# Side-chain changes in a minibinder directed at a Paraburkholderia cupin domain

A phenylalanine flanked by two histidines marks one loop of the target, a cupin domain from Paraburkholderia. The binder designed against this domain was a helical miniprotein of 63 residues. All structures and binding outcomes here were computed, and none was measured experimentally.

Target sequence: MIQMIDIGAVAGDTPEGYSNKVLTSVNDHDVHLSVMDAPFFWHFHPDSDETFFVVEGALTIEFEDGSIDLQAGQLLTVPAGTRHRTRPVGARSVNLTVEKKDATTVQCDAPPHRTARLD

Starting binder: GLTDSQKMAKYFVAMKKILKKPLPDDEDKKIAKKLEEEILKASAKGDLEAVKKIFEEAKERFQ

Modelled complex:
């Protein structure tokens, strides 16, 4: 059945900090709604790319060698195997993500920052 | 060159393809599941050498 999904309505019904749910599927990929008010843990997906699209608020995506801020209406794809962590820029972000069905999520430690500590 | 993280992801994907094949008995299924769990743990620790060893074990046993 063809059905419109009101992302704002779904996000508005989200009760707690981090929420991630499948909104819809496209072939062997899922479109997820991710609502967050705090940093997520460092992780990677060894078997799937992950596209982020910000719907509301702003999102920082942290990588081993830097970070990128996405504003509402901006999109970025994280390649498979890339360690990353997401966090809202302000109090809250509402994002879509797209990845393969049953993509593996592997939690990992924060990478050591590549900063010369004068050593 | 590929980063260690990219190499580990490639080893995981390659191992998953090897283990997709129908496995003939329950012992093989048990070992395959164990190898999948161990390669993910090694990947999470960033231990590329362990990831390689686990992949080679899967390849040698199942391919």
């Amino acid at each position: 059945m063809i059905q419109m999904i009101d992302i704002g309505a779904v996000a508005g019904d989200t009760p707690e900090g981090y929420s991630n749910k499948v909104l819809t599927s496209v072939n062997d990929h899922d479109v997820h709604l991710s609502v967050m008010d705090a940093p997520f843990f460092w992780h990677f997906h060894p078997d799937s790319d992950e596209t982020f699209f910000v719907v509301e608020g702003a999102l920082t995506i942290e990588f081993e060698d830097g970070s990128i801020d996405l504003q509402a209406g901006q999109l970025l794809t994280v390649p498979a195997g890339t360690r990353h962590r997401t966090r809202p820029v302000g109090a809250r972000s509402v994002n879509l993500t797209v990845e393969k069905k049953d993509a593996t999520t592997v939690q990992c430690d924060a990478p050591p920052h590549r900063t010369a500590r004068l050593d | 060159g590929l980063t260690d993280s990219q190499k580990m992801a490639k080893y995981f994907v390659a191992m998953k393809k090897i283990l997709k094949k129908p496995l003939p008995d329950d012992e093989d299924k048990k070992i395959a599941k164990k190898l999948e769990e161990e390669i993910l743990k090694a990947s999470a620790k960033g231990d590329l050498e362990a990831v390689k060893k686990i992949f080679e074990e899967a390849k040698e046993r199942f391919q």

Each round changed the template, meaning the best design so far. The first template was the starting binder, which had no reliable placement on the target.

## Round 1: A9Y, F12I and S43E

The changes A9Y, F12I and S43E tended to worsen predicted binding. They moved aromatic bulk from position 12 to position 9 of the binder's first helix and added a negative charge to its second. Neither design docked convincingly, so contacts could not explain the loss.

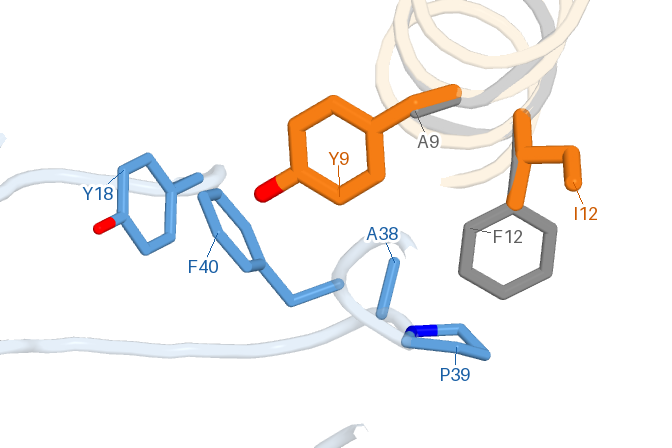
A9Y and F12I near target Tyr18, Ala38, Pro39 and Phe40, with the old binder laid onto the new pose, old side chains gray, new ones orange and target residues blue. These views use one predicted model apiece and draw its polar contacts as dashes; the discussion ignores those that don't recur across predictions.

## Round 2: A9F, S43F and A44T

Following A9F, S43F and A44T, the modelled complex was less stable. The first two helices each gained an aromatic ring, and position 44 gained a branched side chain, but the extra hydrophobic surface produced no defined interface.

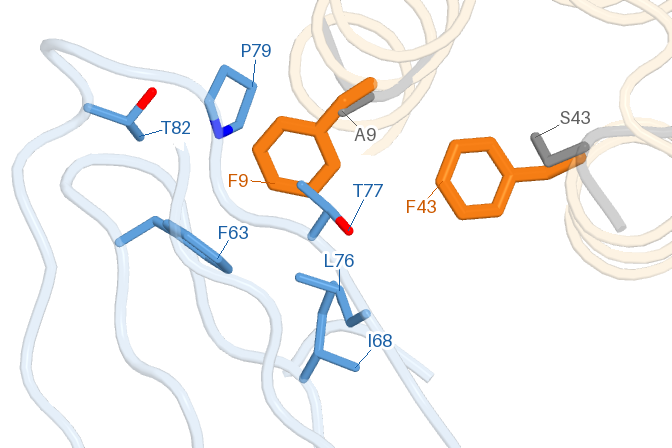
A9F and S43F near target Phe63, Ile68, Leu76 and Pro79, with the old binder laid onto the new pose.

## Round 3: S5T

The S5T mutant was classified as affinity-reducing in the prediction. Threonine kept the hydroxyl at this first-helix position and added a methyl group. Placement was uncertain with either residue, and the template kept Ser5.

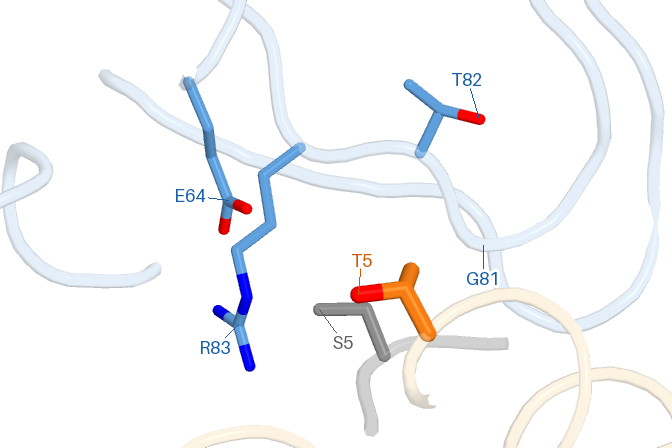
S5T beside target Glu64, Gly81, Thr82 and Arg83.

## Round 4: F12R, K16L and A44P

Together, F12R, K16L and A44P tended to weaken computed binding. A positive charge moved from position 16 to 12 in the first helix, and the second received a proline, which often distorts helices. No trustworthy contacts were available to separate these effects.

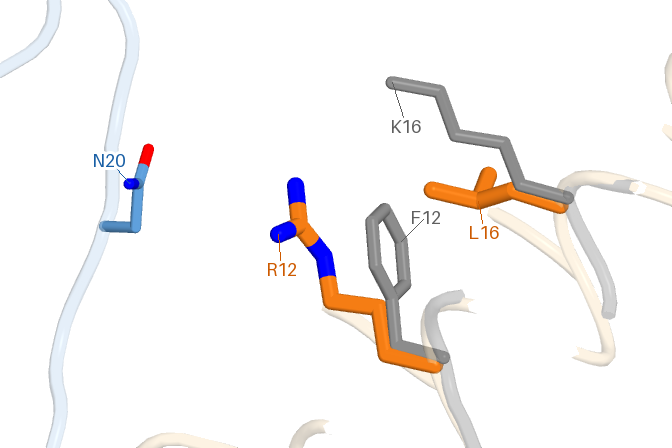
F12R and K16L near target Asn20, with the old binder laid onto the new pose.

## Round 5: A9E, F12M and L40I

After A9E, F12M and L40I, the complex was predicted to be less stable. The first helix gained an acid and traded a ring for a flexible chain, while the second took a conservative change. The binding mode remained unresolved.

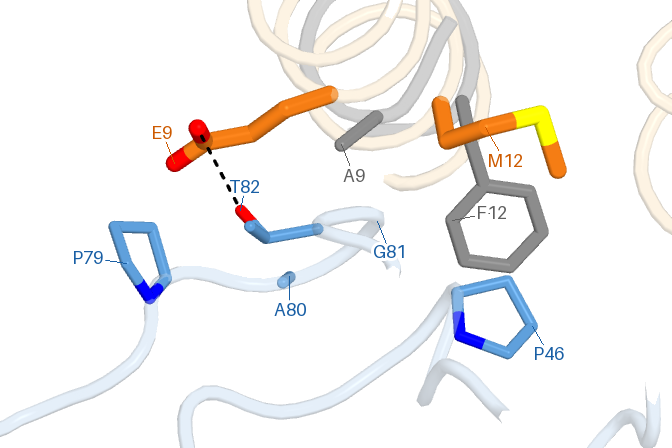
A9E and F12M near target Pro46 and Pro79 to Thr82, with the old binder laid onto the new pose.

## Round 6: F12Y, K16R and L40Y

The mutant carrying F12Y, K16R and L40Y was predicted to be affinity-reducing. It placed a tyrosine on each of the first two helices and kept the positive charge at position 16. It had no credible placement either, and the starting binder remained the template.

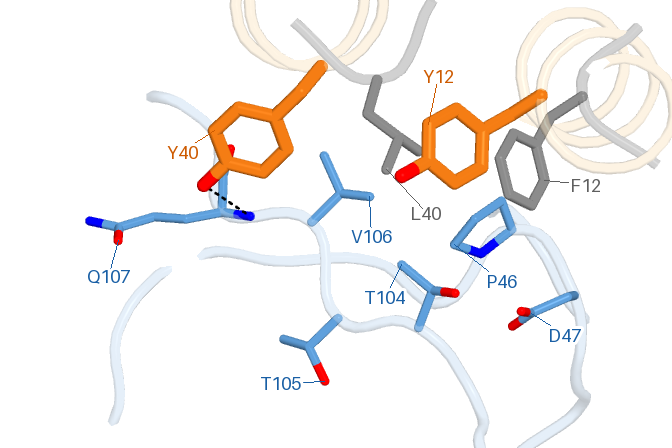
L40Y and F12Y beside target Pro46, Asp47, Thr104 and Val106.

## Round 7: F12Y and K30A

The pair F12Y and K30A greatly improved predicted binding and gave a new template. Where the Phe12 design had lacked a defined interface, binder Tyr12 now lay against target Pro46 and Asp47 and hydrogen-bonded to target Thr104. Tyrosine suits such a patch, since its ring can cover a proline while its hydroxyl reaches a polar partner.

Binder Ala30, in the second helix, made no persistent target contact, although alanine may have stabilized that helix. Neither change could be credited alone. F12Y had also been part of the losing variant in round 6, so the accompanying changes evidently mattered.

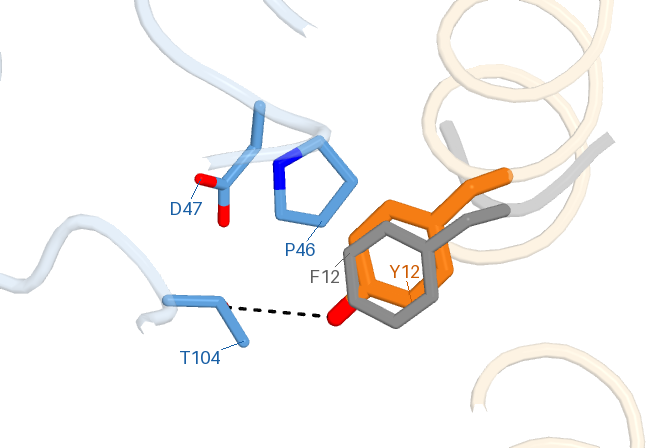
F12Y beside target Pro46, Asp47 and Thr104.

## Round 8: S43D and A44L

Following S43D and A44L, the modelled complex was far less stable. In the template's second helix, Ser43 rested against target Phe44 and hydrogen-bonded through its backbone to target Arg83. Binder Ala44 grazed both, along with target Val106 to Cys108. The variant could not be placed reliably, perhaps because a carboxylate suited the phenyl ring poorly or because leucine needed too much room.

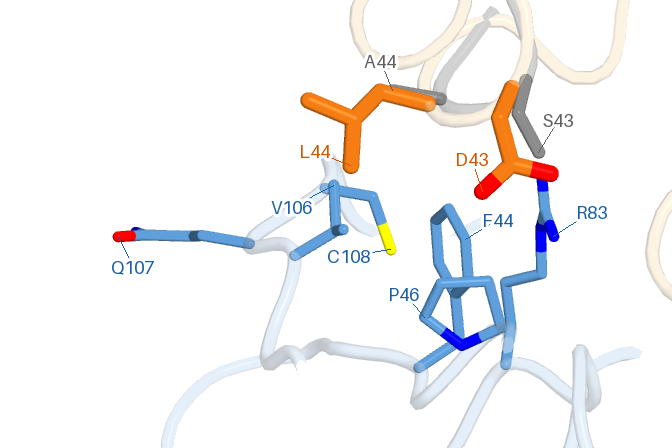
A44L and S43D near target Phe44, Arg83 and Val106, with the variant laid onto the template's pose.

## Round 9: S5T and S43I

The S5T and S43I mutant was classed as strongly affinity-reducing in the calculation. Binder Ser5 had lightly brushed target Glu64, Gly81 and Arg83, while binder Ser43 had met target Phe44 and Arg83. No dependable interface survived. Two newly branched side chains near the same arginine may have crowded this template, which was kept unchanged.

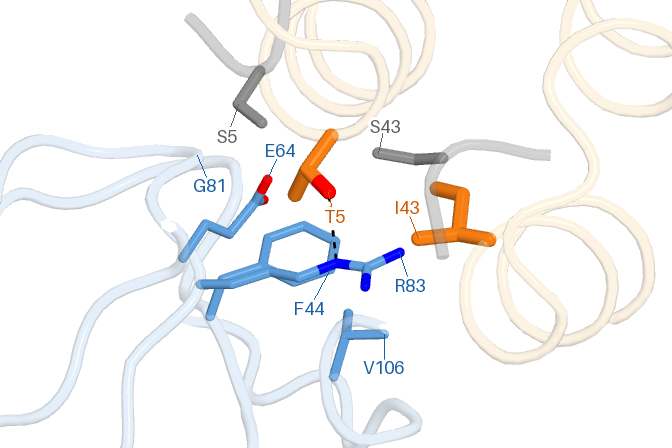
S5T and S43I beside target Phe44, Glu64, Gly81 and Arg83.

## Round 10: S5Y, A44V and G46E

The changes S5Y, A44V and G46E sharply worsened predicted binding. All three original residues, including Gly46 in a binder loop, were small and made glancing contact with target Arg83. Enlarging them left the docking uncertain. Crowding was a plausible cause, and any attraction between the new glutamate and the arginine did not compensate.

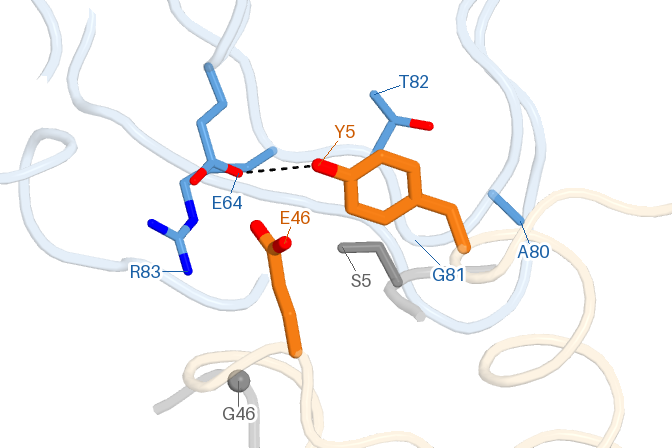
S5Y and G46E beside target Glu64 and Ala80 to Arg83.

## Round 11: Y12F and A44N

With Y12F and A44N, the computed complex was much less stable. Phenylalanine removed the hydroxyl with which binder Tyr12 could bond to target Thr104, and asparagine put a larger, polar group where binder Ala44 had skimmed the target. Either change could have cost the variant its defined placement.

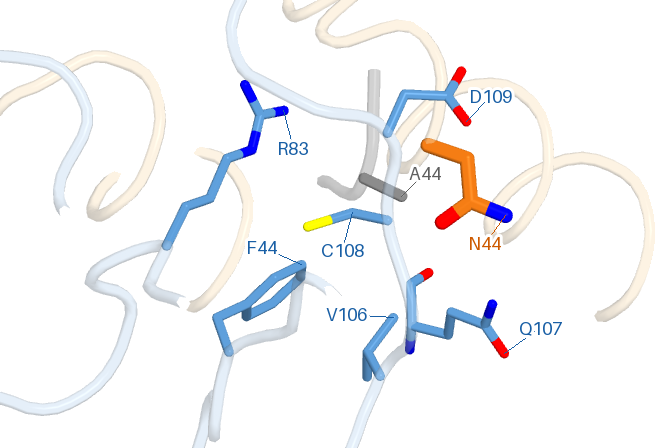
A44N beside target Phe44, Arg83 and Val106 to Asp109.

## Round 12: Y12F, A42N and S43D

The mutant with Y12F, A42N and S43D was predicted to be strongly affinity-reducing. Binder Ala42 had no lasting target contact, but the other changes removed the Tyr12 hydroxyl and put a charge at the position facing target Phe44. The interface became indeterminate. Both Y12F and S43D had now featured in two large losses, although neither had been isolated.

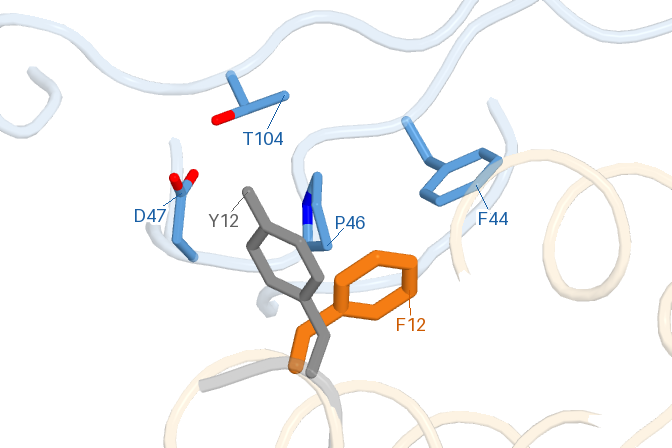
Y12F near target Phe44, Pro46, Asp47 and Thr104, with the variant laid onto the template's pose.

## Round 13: M8G, A9S and E60K

The combination of M8G, A9S and E60K tended to improve predicted binding and became the template. Binder Gly8 gave up the marginal contact of Met8 with target Arg83. Binder Ser9 still met target Pro46 but lost the contact of Ala9 with target Ala80. Position 60, in the third helix, engaged the target with neither charge.

Elsewhere, binder Ser5 gained contact with target Phe44 as binder Ser43 lost it. Ser5 and the backbone of binder Gln6 also formed hydrogen bonds to the backbone of target Gly81. Removing the methionine may have let the first helix settle against this loop, but the three changes were not tested separately.

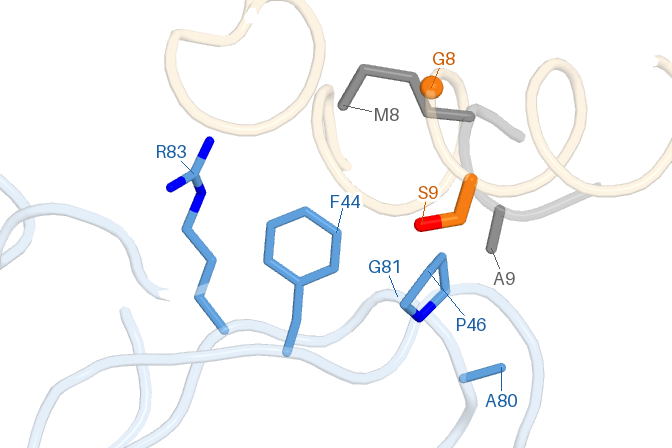
A9S and M8G beside target Phe44, Pro46, Ala80, Gly81 and Arg83.

## Round 14: S5T

Following S5T, the modelled complex was more stable, and the change was carried forward. Binder Ser5 had contacted target Phe44 and Arg83 and hydrogen-bonded to the Gly81 backbone. Thr5 nestled against all three and hydrogen-bonded to Arg83 instead, while binder Leu40 gained contact with target Thr104.

The added methyl group probably filled a small space while the hydroxyl remained available for bonding. The same change had lost alone in round 3 and with S43I in round 9, suggesting that its benefit depended on how the first helix was seated.

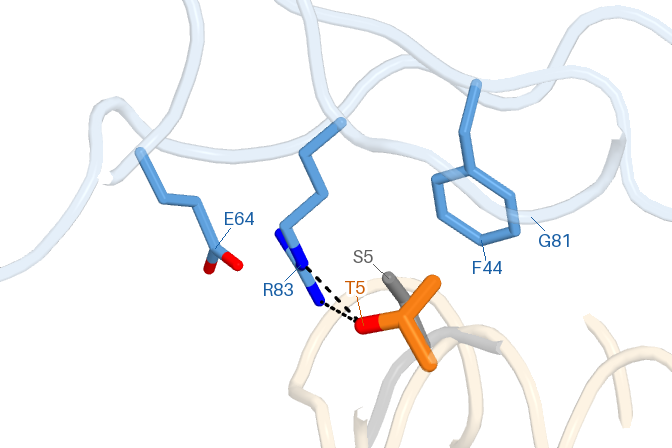
S5T beside target Phe44, Glu64, Gly81 and Arg83.

## Round 15: S9R, S43T and A44V

The S9R, S43T and A44V mutant was classified as strongly affinity-reducing in the prediction. Binder Ser9 had sat against target Pro46, and the backbones of binder Ser43 and Ala44 had both bonded to target Arg83. The variant had no reliable docking. A long arginine may not have fitted over the proline, or adjacent branched residues may have disturbed the backbone bonds.

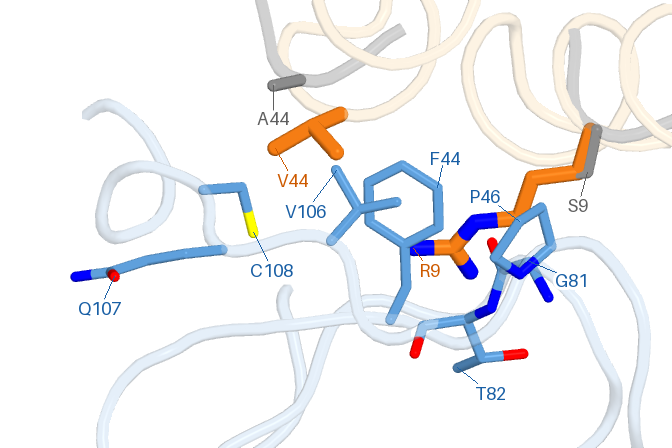
S9R and A44V near target Phe44, Pro46 and Val106, with the variant laid onto the template's pose.

## Round 16: L2E, S43I and A58V

The changes L2E, S43I and A58V tended to strengthen computed binding and entered the template. Binder Ile43 kept the backbone bond to target Arg83 and added packing against target Phe44, a natural partner for an aliphatic side chain. Binder Leu40 shifted from target Thr104 to Val106.

Binder positions 2, in a loop, and 58, in the third helix, had no sustained target contact before or after. Ile43 was therefore the most direct explanation, though an unproven one. Its presence in the large loss of round 9 again suggested a dependence on context.

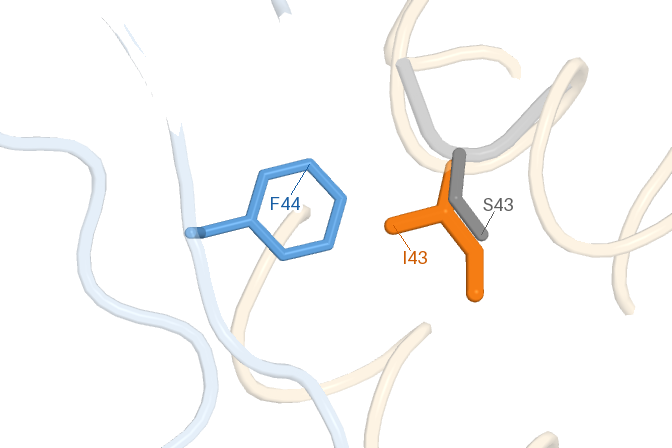
S43I beside target Phe44.

## Round 17: Y12E

After Y12E, the predicted complex was far less stable, and the template kept its tyrosine. Binder Tyr12 had covered target Pro46 and Asp47 and bonded to Thr104, whereas the Glu12 variant had no well-defined position. Glutamate lacked the ring and was probably repelled by Asp47. This single change showed that the position mattered, without distinguishing among packing, hydrogen bonding and charge.

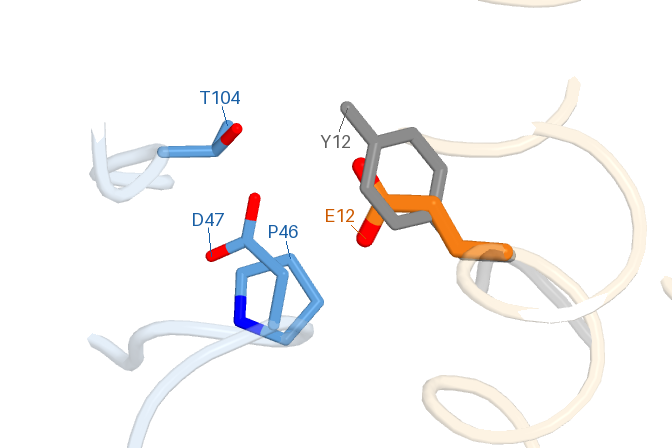
Y12E near target Pro46, Asp47 and Thr104, with the variant laid onto the template's pose.

## The final design and the preferences of the site

The best design came from round 16 and carried L2E, S5T, M8G, A9S, F12Y, K30A, S43I, A58V and E60K. Its predicted binding was far better than that of the starting binder, and its interface was modelled with confidence.

Final binder: GETDTQKGSKYYVAMKKILKKPLPDDEDKAIAKKLEEEILKAIAKGDLEAVKKIFEEVKKRFQ

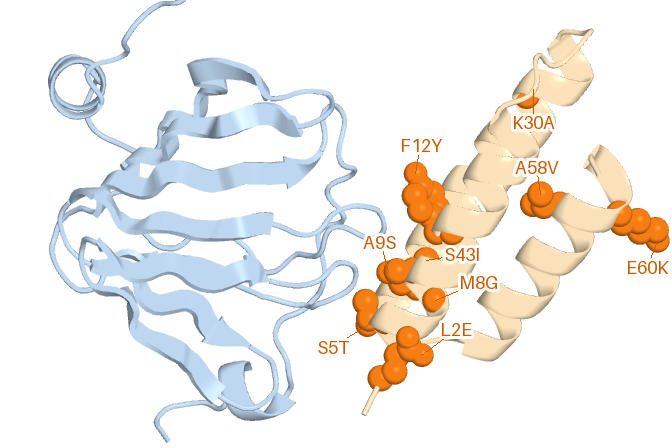
The final complex, with the target pale blue, the binder pale orange and side chains that differ from the start shown as orange spheres.

The predictions favored two binder helices laid against the target's loops. On the first, they favored tyrosine at position 12, with a ring for target Pro46 and Asp47 and a hydroxyl for Thr104. Once that helix was seated, threonine was preferred at position 5, against target Phe44, Gly81 and Arg83. A small Ser9 met target Pro46, Val13 met target Asp47, and Gln6 touched target Gly81 and bonded to Thr82.

On the second helix, the favored arrangement set Leu40 against target Val106 and Ile43 against target Phe44, with the backbones of Ile43 and a small Ala44 bonded to target Arg83. Both Thr5 and Ile43 were accepted only after the changes of round 13.

The predictions argued most directly against glutamate at binder position 12. On the weaker evidence of combined changes, they also disfavored removing the Tyr12 hydroxyl, placing an acid at position 43, adding large side chains at positions 5 or 9, and replacing Ala44 with anything bulkier.